Engineer: The target is ribosomal RNA large subunit methyltransferase H from Oscillospiraceae: MLNVQIVCIGKLKESYWRLACSEYEKRMQSFAKFSIRELSECRLPENPSPAQIKAALREEGEHILSECKNAEIVPLCIEGKEISSPDLAKWIENKAVSGVSSISFVIGSSFGLDDSVKGSGNLRLSMSPMTFPHQLARVMLCEQIYRSFQILNHGKYHK

The starting minibinder is: GDFDEEILEEFEEDMGGPDDFRDVFFAIIELFWYLFEAISAGNEEEARQFLDAVKRFIRDHKDILKENGSFYKLAKEMAKSLEEMLEELRRNR

Predicted complex (target, then binder):
């Protein structure tokens, strides 16, 4: 069974976000071994300099890459591809057929992701040109992944 | 109109009918997802229909949502942001 992980920077602050993520973990069980891994956000001062942001993102990126060892990494970033659920489903299927056993989707902090993370995979995703609050972005990514697996499951009946 | 009522009835039926915060929360997430998909696909008419549906759904369940005021505020702000994106698409066609 495919291992699918969301690796994200920061903790959920409200119980309704945690409830949402727990529900998606439950819904995913029939499709994949699904988990969400929260990593610590680097502290930054108010109005951090570009150099301070870059250093924080690099440190977070090292932790992300260590967590995603041996996985197909899919960073969420603005420069990524806006992709439909059917297209994401096809991408996931193609990776599984090609022998990929683990896929890690990555959500950075509010300042984004280091270039090393953005360059580490074959697909970069964009959820929207609009800025989602990071906690909502996590839930929307869960929804998109869930819908992709629903399409793959229903597609077996139409092939 | 009749279209937004038909959409909302389907979502409320899928929820099983309870009015607790959990069911309202997931319905709103799903409506935003459909709206986002329509905007991303450039389907202006479908996006407008889902926008009207989510705005009505937020209004109709305001009391439940206000039990978690931070989410209520976020849902209204997100609907506004998605409306602005839809207006951008209309202006650029």
């Amino acid at each position: 069974m495919l291992n699918v992980q969301i690796v994200c920077i920061g903790k959920l602050k409200e119980s309704y976000w945690r409830l949402a993520c727990s529900e998606y973990e439950k819904r995913m069980q029939s499709f994949a071994k699904f988990s969400i891994r929260e990593l610590s956000e680097c502290r930054l001062p108010e109005n951090p300099s570009p150099a301070q942001i870059k250093a924080a993102l690099r440190e977070e990126g090292e932790h992300i890459l260590s967590e995603c060892k041996n996985a197909e990494i899919v960073p969420l970033c603005i420069e990524g591809k806006e992709i439909s659920s059917p297209d994401l489903a096809k991408w996931i299927e193609n990776k599984a057929v090609s022998g990929v056993s683990s896929i890690s989707f990555v959500i950075g902090s509010s300042f984004g992701l280091d270039d090393s993370v953005k360059g580490s995979g074959n697909l970069r995703l964009s959820m929207s040109p609009m800025t989602f609050p990071h906690q909502l972005a996590r839930v929307m990514l869960c929804e998109q992944i869930y819908r992709s697996f629903q399409i793959l499951n229903h597609g077996k009946y139409h092939k | 109109g009749d279209f937004d009522e038909e959409i909302l009835e389907e979502f409320e039926e899928d929820m099983g009918g309870p009015d607790d915060f959990r069911d309202v929360f997931f319905a709103i997430i799903e409506l935003f997802w459909y709206l986002f998909e329509a905007i991303s696909a450039g389907n202006e008419e479908e996006a407008r229909q889902f926008l009207d549906a989510v705005k009505r759904f937020i209004r109709d369940h305001k009391d439940i949502l206000k039990e978690n005021g931070s989410f209520y505020k976020l849902a209204k702000e997100m609907a506004k942001s998605l409306e602005e994106m839809l207006e951008e698409l209309r202006r650029n066609r």

Analyst: Every structure and outcome here is a computational prediction, not an assay result.

Engineer: Does F71S in the binder strengthen or weaken the predicted complex?

Analyst: Weakens it. Phe71 rests against the target's Tyr16 and Trp17, which serine is probably too small and polar to cover. The variant cannot be placed reliably.

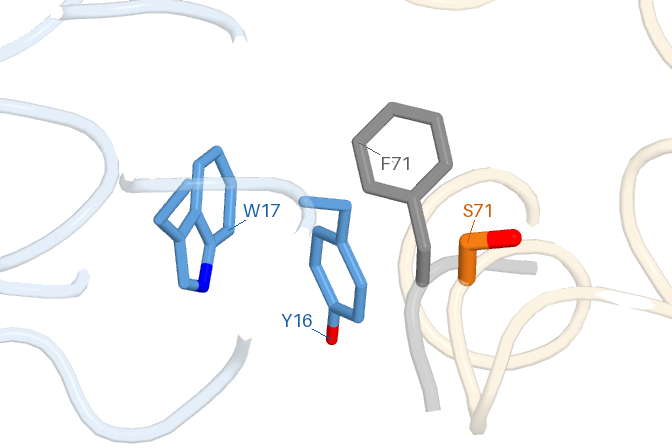
F71S beside target Tyr16 and Trp17, with the old side chain gray, the new one orange and target residues blue. Only one of the repeated predictions is pictured each time, with dashes for its possible hydrogen bonds; only those that persist from model to model count as bonds in the text.

Engineer: So if I introduce E37R and L82I, does predicted binding go down?

Analyst: No, it holds steady. Glu37 and Arg37 both only graze the target's Ser85, while Ile82 keeps Leu82's contact with target Met130. The starting design remains the template.

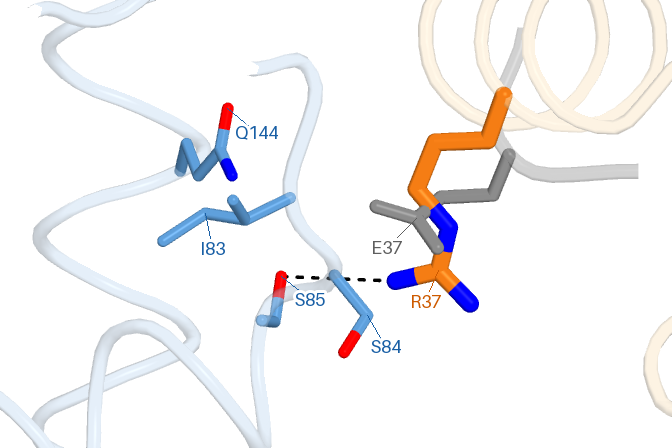
E37R near target Ile83, Ser84, Ser85 and Gln144.

Engineer: Gain, loss or no change from M85S?

Analyst: No predicted change. Met85 lies against the target's Pro129 and Met130, and serine gives up both, so those contacts seem dispensable.

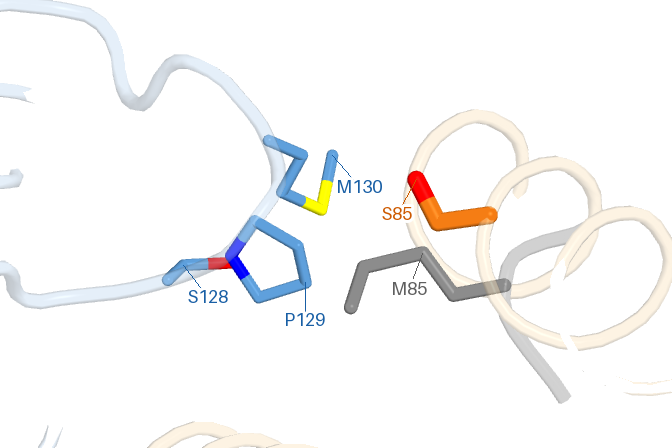
M85S near target Ser128, Pro129 and Met130.

Engineer: What's the verdict on R22Y with F26A?

Analyst: Unfavourable, with weaker predicted binding and an uncertain pose. Tyrosine cannot form Arg22's salt bridge to target Glu23, and alanine removes the ring lying on target Ala20, Glu23 and Tyr24. Either could be responsible.

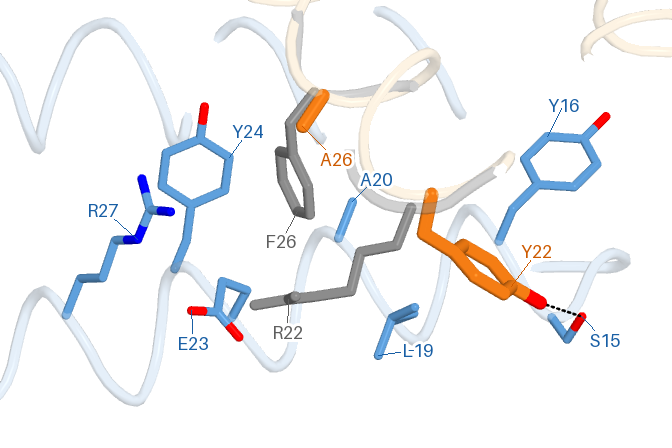
R22Y and F26A near target Leu19, Ala20, Glu23 and Tyr24.

Engineer: Do F21L, E30M, F32V and E37Q together do anything to binding at all?

Analyst: Yes, they weaken it sharply in the prediction, leaving no dependable pose. Phe21 contacts target Tyr16, Glu30 sits near the like-charged target Glu143, and Phe32 and Glu37 only skim the target. Losing two aromatic rings may hurt, but the causes are inseparable.

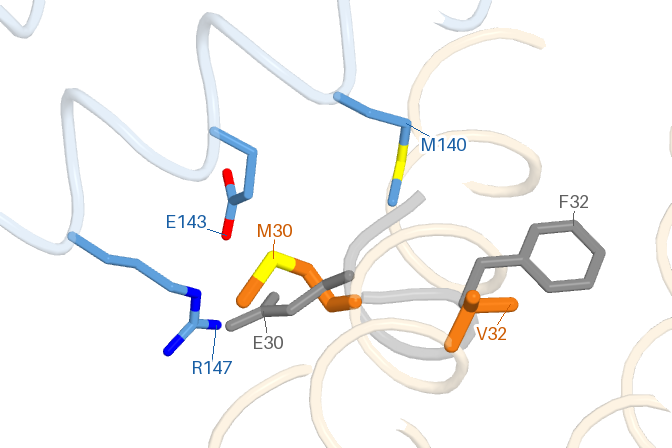
E30M and F32V, overlaid on the template's pose, near target Met140, Glu143 and Arg147.

Engineer: Does F26Q strengthen or weaken the complex?

Analyst: It is predicted to weaken it greatly, with no convincing placement. This isolates Phe26: its patch on the target helix, Ala20, Glu23 and Tyr24, apparently needs a broad nonpolar face that glutamine lacks.

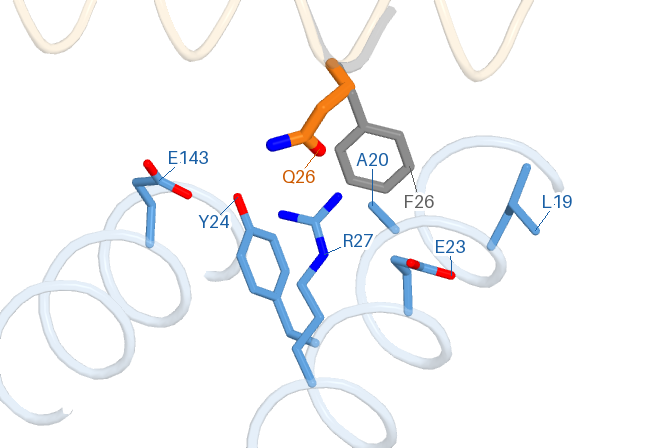
F26Q, overlaid on the template's pose, near target Ala20, Glu23 and Tyr24.

Engineer: If I introduce F25M, does predicted binding go down?

Analyst: No, it stays level. Methionine keeps Phe25's contacts with target Tyr16 and Ala20, trading Trp17 for Leu19. A ring seems unnecessary here.

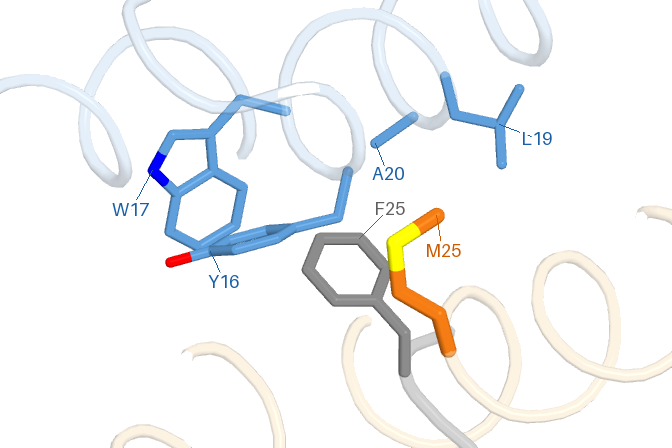
F25M beside target Tyr16, Trp17, Leu19 and Ala20.

Engineer: Gain, loss or no change from W33K?

Analyst: A large predicted loss, and the pose becomes uncertain. Trp33 spans the target's Met140, Glu143 and Arg147. Lysine probably covers them poorly and brings positive charge close to that arginine.

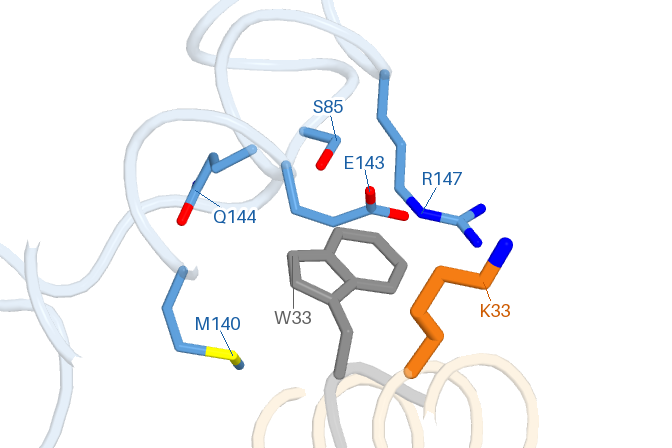
W33K, overlaid on the template's pose, near target Met140, Glu143 and Arg147.

Engineer: What's the verdict on S70A with F71M?

Analyst: Unfavourable: predicted binding weakens, without a trustworthy pose. Alanine lacks the hydroxyl with which Ser70 can hydrogen-bond to target Tyr16, and methionine replaces the neighbouring ring. Both plausibly loosen the hold on that tyrosine.

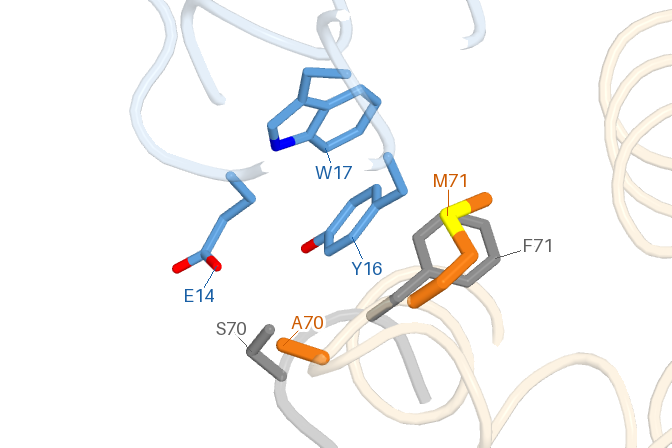
S70A and F71M near target Glu14, Tyr16 and Trp17.

Engineer: Do F21I and F71Q do anything to binding?

Analyst: Yes, they are expected to weaken it, and placement is doubtful. Both phenylalanines touch target Tyr16. A polar residue at 71 may be the problem again, though Ile21 could contribute.

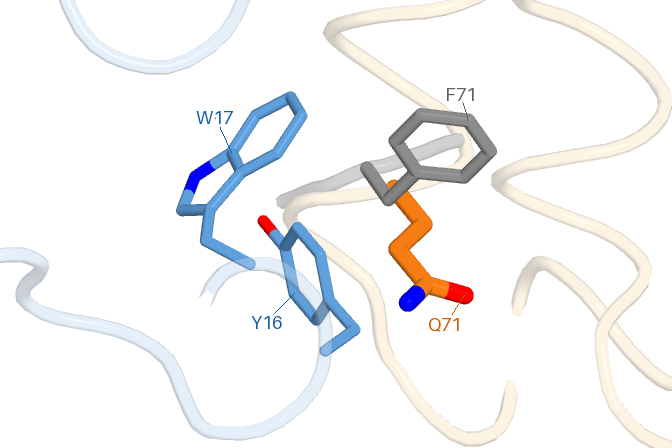
F71Q, overlaid on the template's pose, beside target Tyr16 and Trp17.

Engineer: Do N68E, F71M and M85L strengthen or weaken the modelled complex?

Analyst: Weaken it. Glu68 still meets target Tyr16, but Met71 loses target Trp17 and Leu85 loses target Pro129. Since serine was tolerated at 85, the changes around Tyr16 are likelier causes. The template is still the starting design.

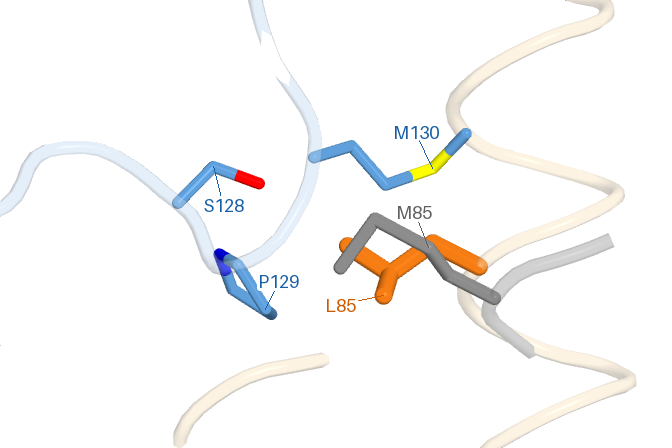
M85L near target Ser128, Pro129 and Met130.

Engineer: So if I introduce R22K, F36W and A41F, does binding go down?

Analyst: No, it goes up in the prediction, and this becomes the template. Lys22 preserves the salt bridge to target Glu23. Trp36 keeps target Met127 and trades Ser128 for Phe132. Phe41 reaches the target's Glu82, Ile83 and Ser84, a loop where alanine made no lasting contact. The larger rings probably help, though neither is tested alone.

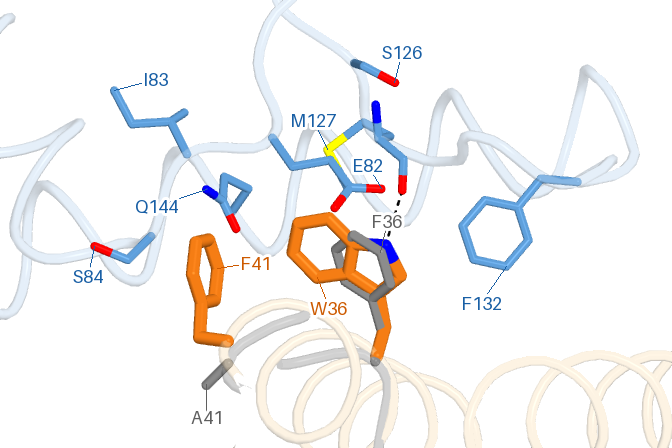
F36W and A41F near target Glu82, Ile83, Ser84, Met127 and Phe132.

Engineer: Gain, loss or no change from E30Y?

Analyst: No predicted change. In this template, Glu30 forms a salt bridge with target Arg27 but sits near target Glu143. Tyrosine hydrogen-bonds to that arginine and touches target Glu143 and Tyr157, perhaps an even exchange.

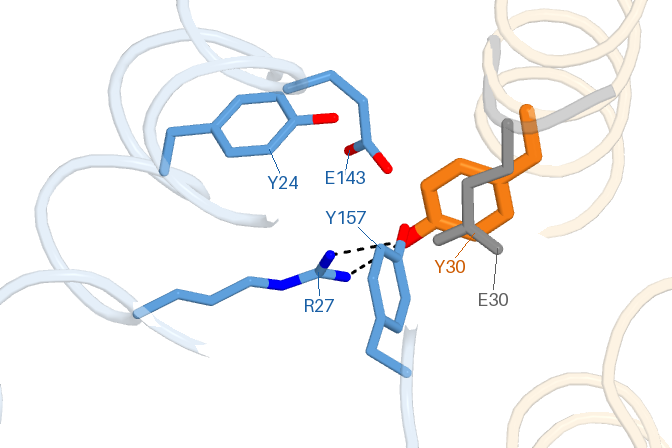
E30Y among target Tyr24, Arg27, Glu143 and Tyr157.

Engineer: What's the verdict on E6N, F26H, E37G and M85K?

Analyst: Strongly unfavourable for predicted binding, with no reliable pose. Glu6 makes no lasting contact, Glu37 brushes the target, and Met85 touches target Pro129. Given F26Q, replacing Phe26 with the more polar histidine is the leading suspect, though glycine could also destabilise the binder's helix.

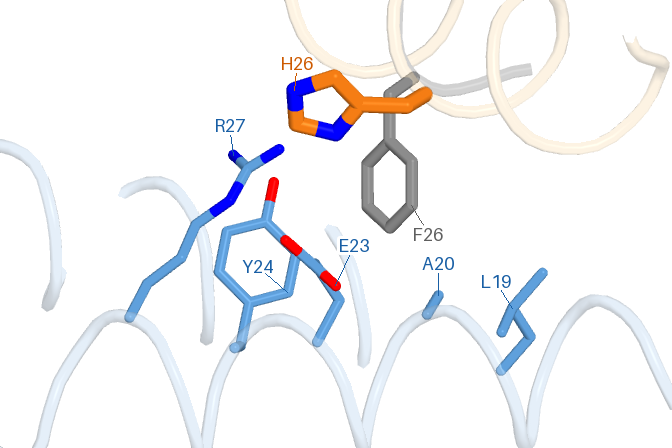
F26H, overlaid on the template's pose, near target Ala20, Glu23 and Tyr24.

Engineer: Do L74Y and L82I do anything to binding?

Analyst: Not really, they're predicted to be neutral. Tyr74 adds target Leu136 to Leu74's contacts with Trp17 and Pro133, and Ile82 reaches target Met130. Losses elsewhere, including Ser70's hydrogen bond, may offset this.

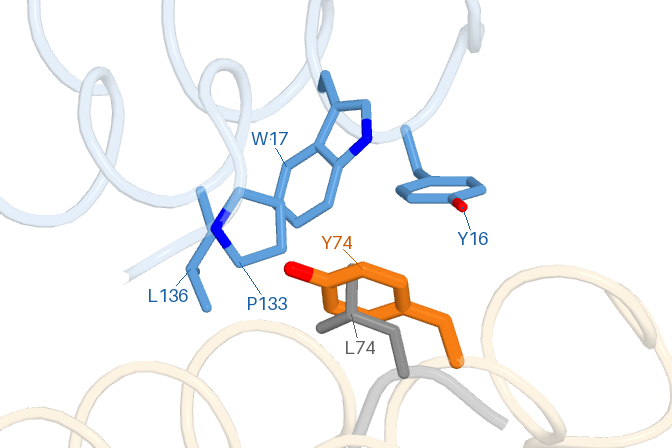
L74Y beside target Tyr16, Trp17, Pro133 and Leu136.

Engineer: Does F25L strengthen or weaken the predicted complex?

Analyst: Strengthens it, so Leu25 joins the template. It touches target Tyr16 and Leu19, where phenylalanine touched Tyr16, Trp17 and Ala20. Two hydrogen bonds elsewhere disappear, so the contacts don't readily explain the gain.

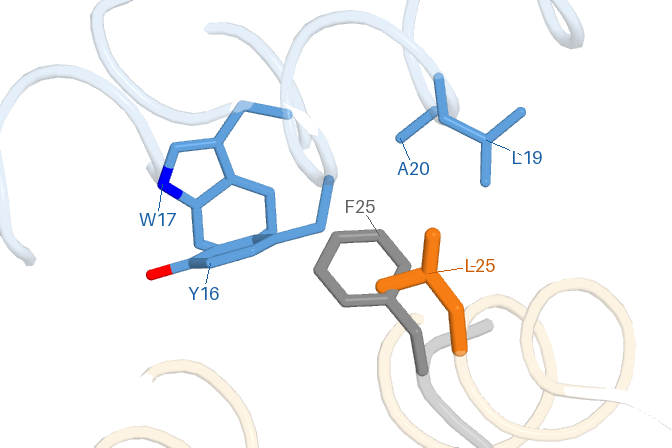
F25L beside target Tyr16, Trp17, Leu19 and Ala20.

Engineer: If I introduce E30A and W33F, does predicted binding go down?

Analyst: No, it rises, and both are kept. Ala30 removes the negative charge near target Glu143. Phe33 retains Trp33's contacts with target Met140, Glu143, Gln144 and Arg147, and adds Met127. E30Y also removed that charge without a gain, so charge relief may not be the whole explanation.

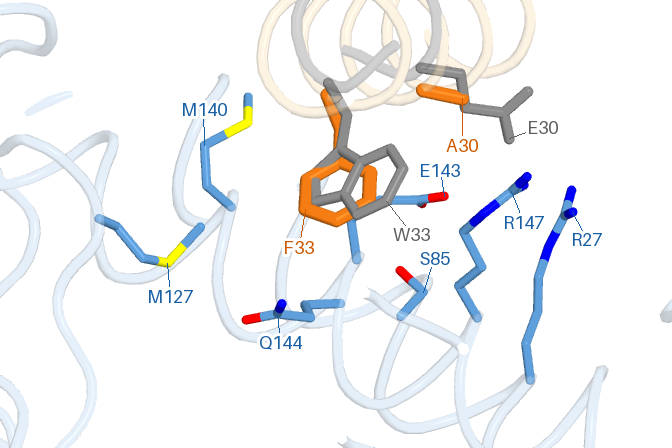
E30A and W33F near target Arg27, Met127, Met140, Glu143 and Arg147.

Engineer: Gain, loss or no change from G16E, S40K, F71L and L74F?

Analyst: A predicted gain, and all four enter the template. Lys40 forms a salt bridge with target Glu82, which serine only grazed. Leu71 keeps target Tyr16 but loses Trp17, while Phe74 leaves Tyr16 and covers Trp17, Pro133 and Leu136, possibly compensating. The binder's position 16 has no lasting contact before or after. No single mutation can take the credit.

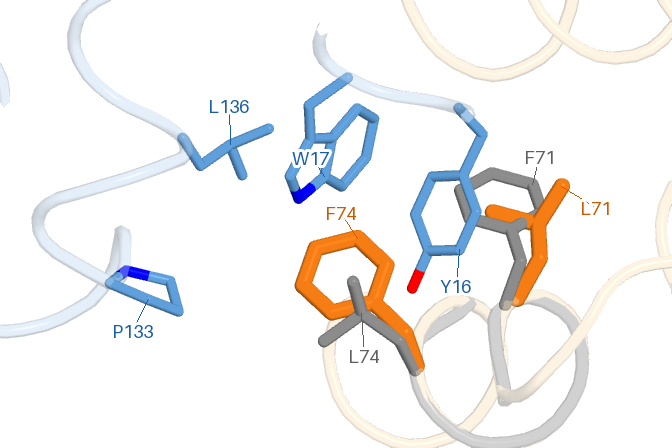
F71L and L74F beside target Tyr16, Trp17, Pro133 and Leu136.

Engineer: Which design is best overall?

Analyst: The one from that round, carrying G16E, R22K, F25L, E30A, W33F, F36W, S40K, A41F, F71L and L74F. It is predicted to bind far better than the start, with a confidently modelled interface.

Its sequence is: GDFDEEILEEFEEDMEGPDDFKDVLFAIIALFFYLWEAIKFGNEEEARQFLDAVKRFIRDHKDILKENGSLYKFAKEMAKSLEEMLEELRRNR

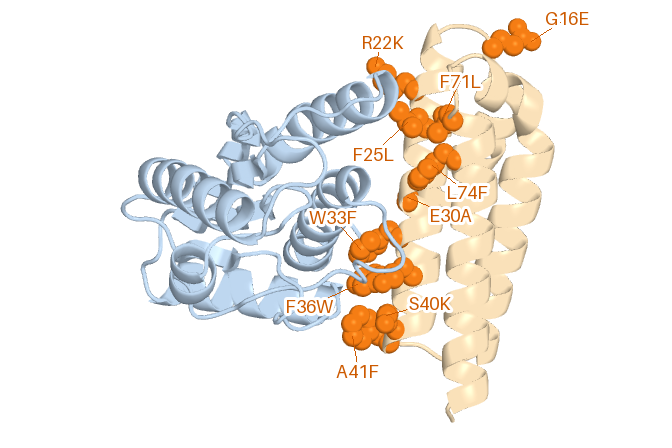
The final complex, with the target pale blue, the binder pale orange and side chains that differ from the start as orange spheres.

Engineer: What does this target want from a binder?

Analyst: The predictions favour a largely nonpolar helical face anchored by two rings: phenylalanine at 26 against target Tyr24, and phenylalanine or tryptophan at 33 against target Met140, Glu143 and Arg147. Around the target's Tyr16 and Trp17, they favour hydrophobic residues at binder positions 21, 25, 29, 71 and 74, notably leucine at 25.

On evidence from combined mutations, they also favour large aromatics at 36 and 41, facing target Phe132 and Ile83, and lysines at 22 and 40, pairing with target Glu23 and Glu82. Binder positions 30 and 85 look more tolerant.

They disfavour small or polar replacements at 26 and 71, and lysine at 33. Extra contacts alone do not assure better predicted binding.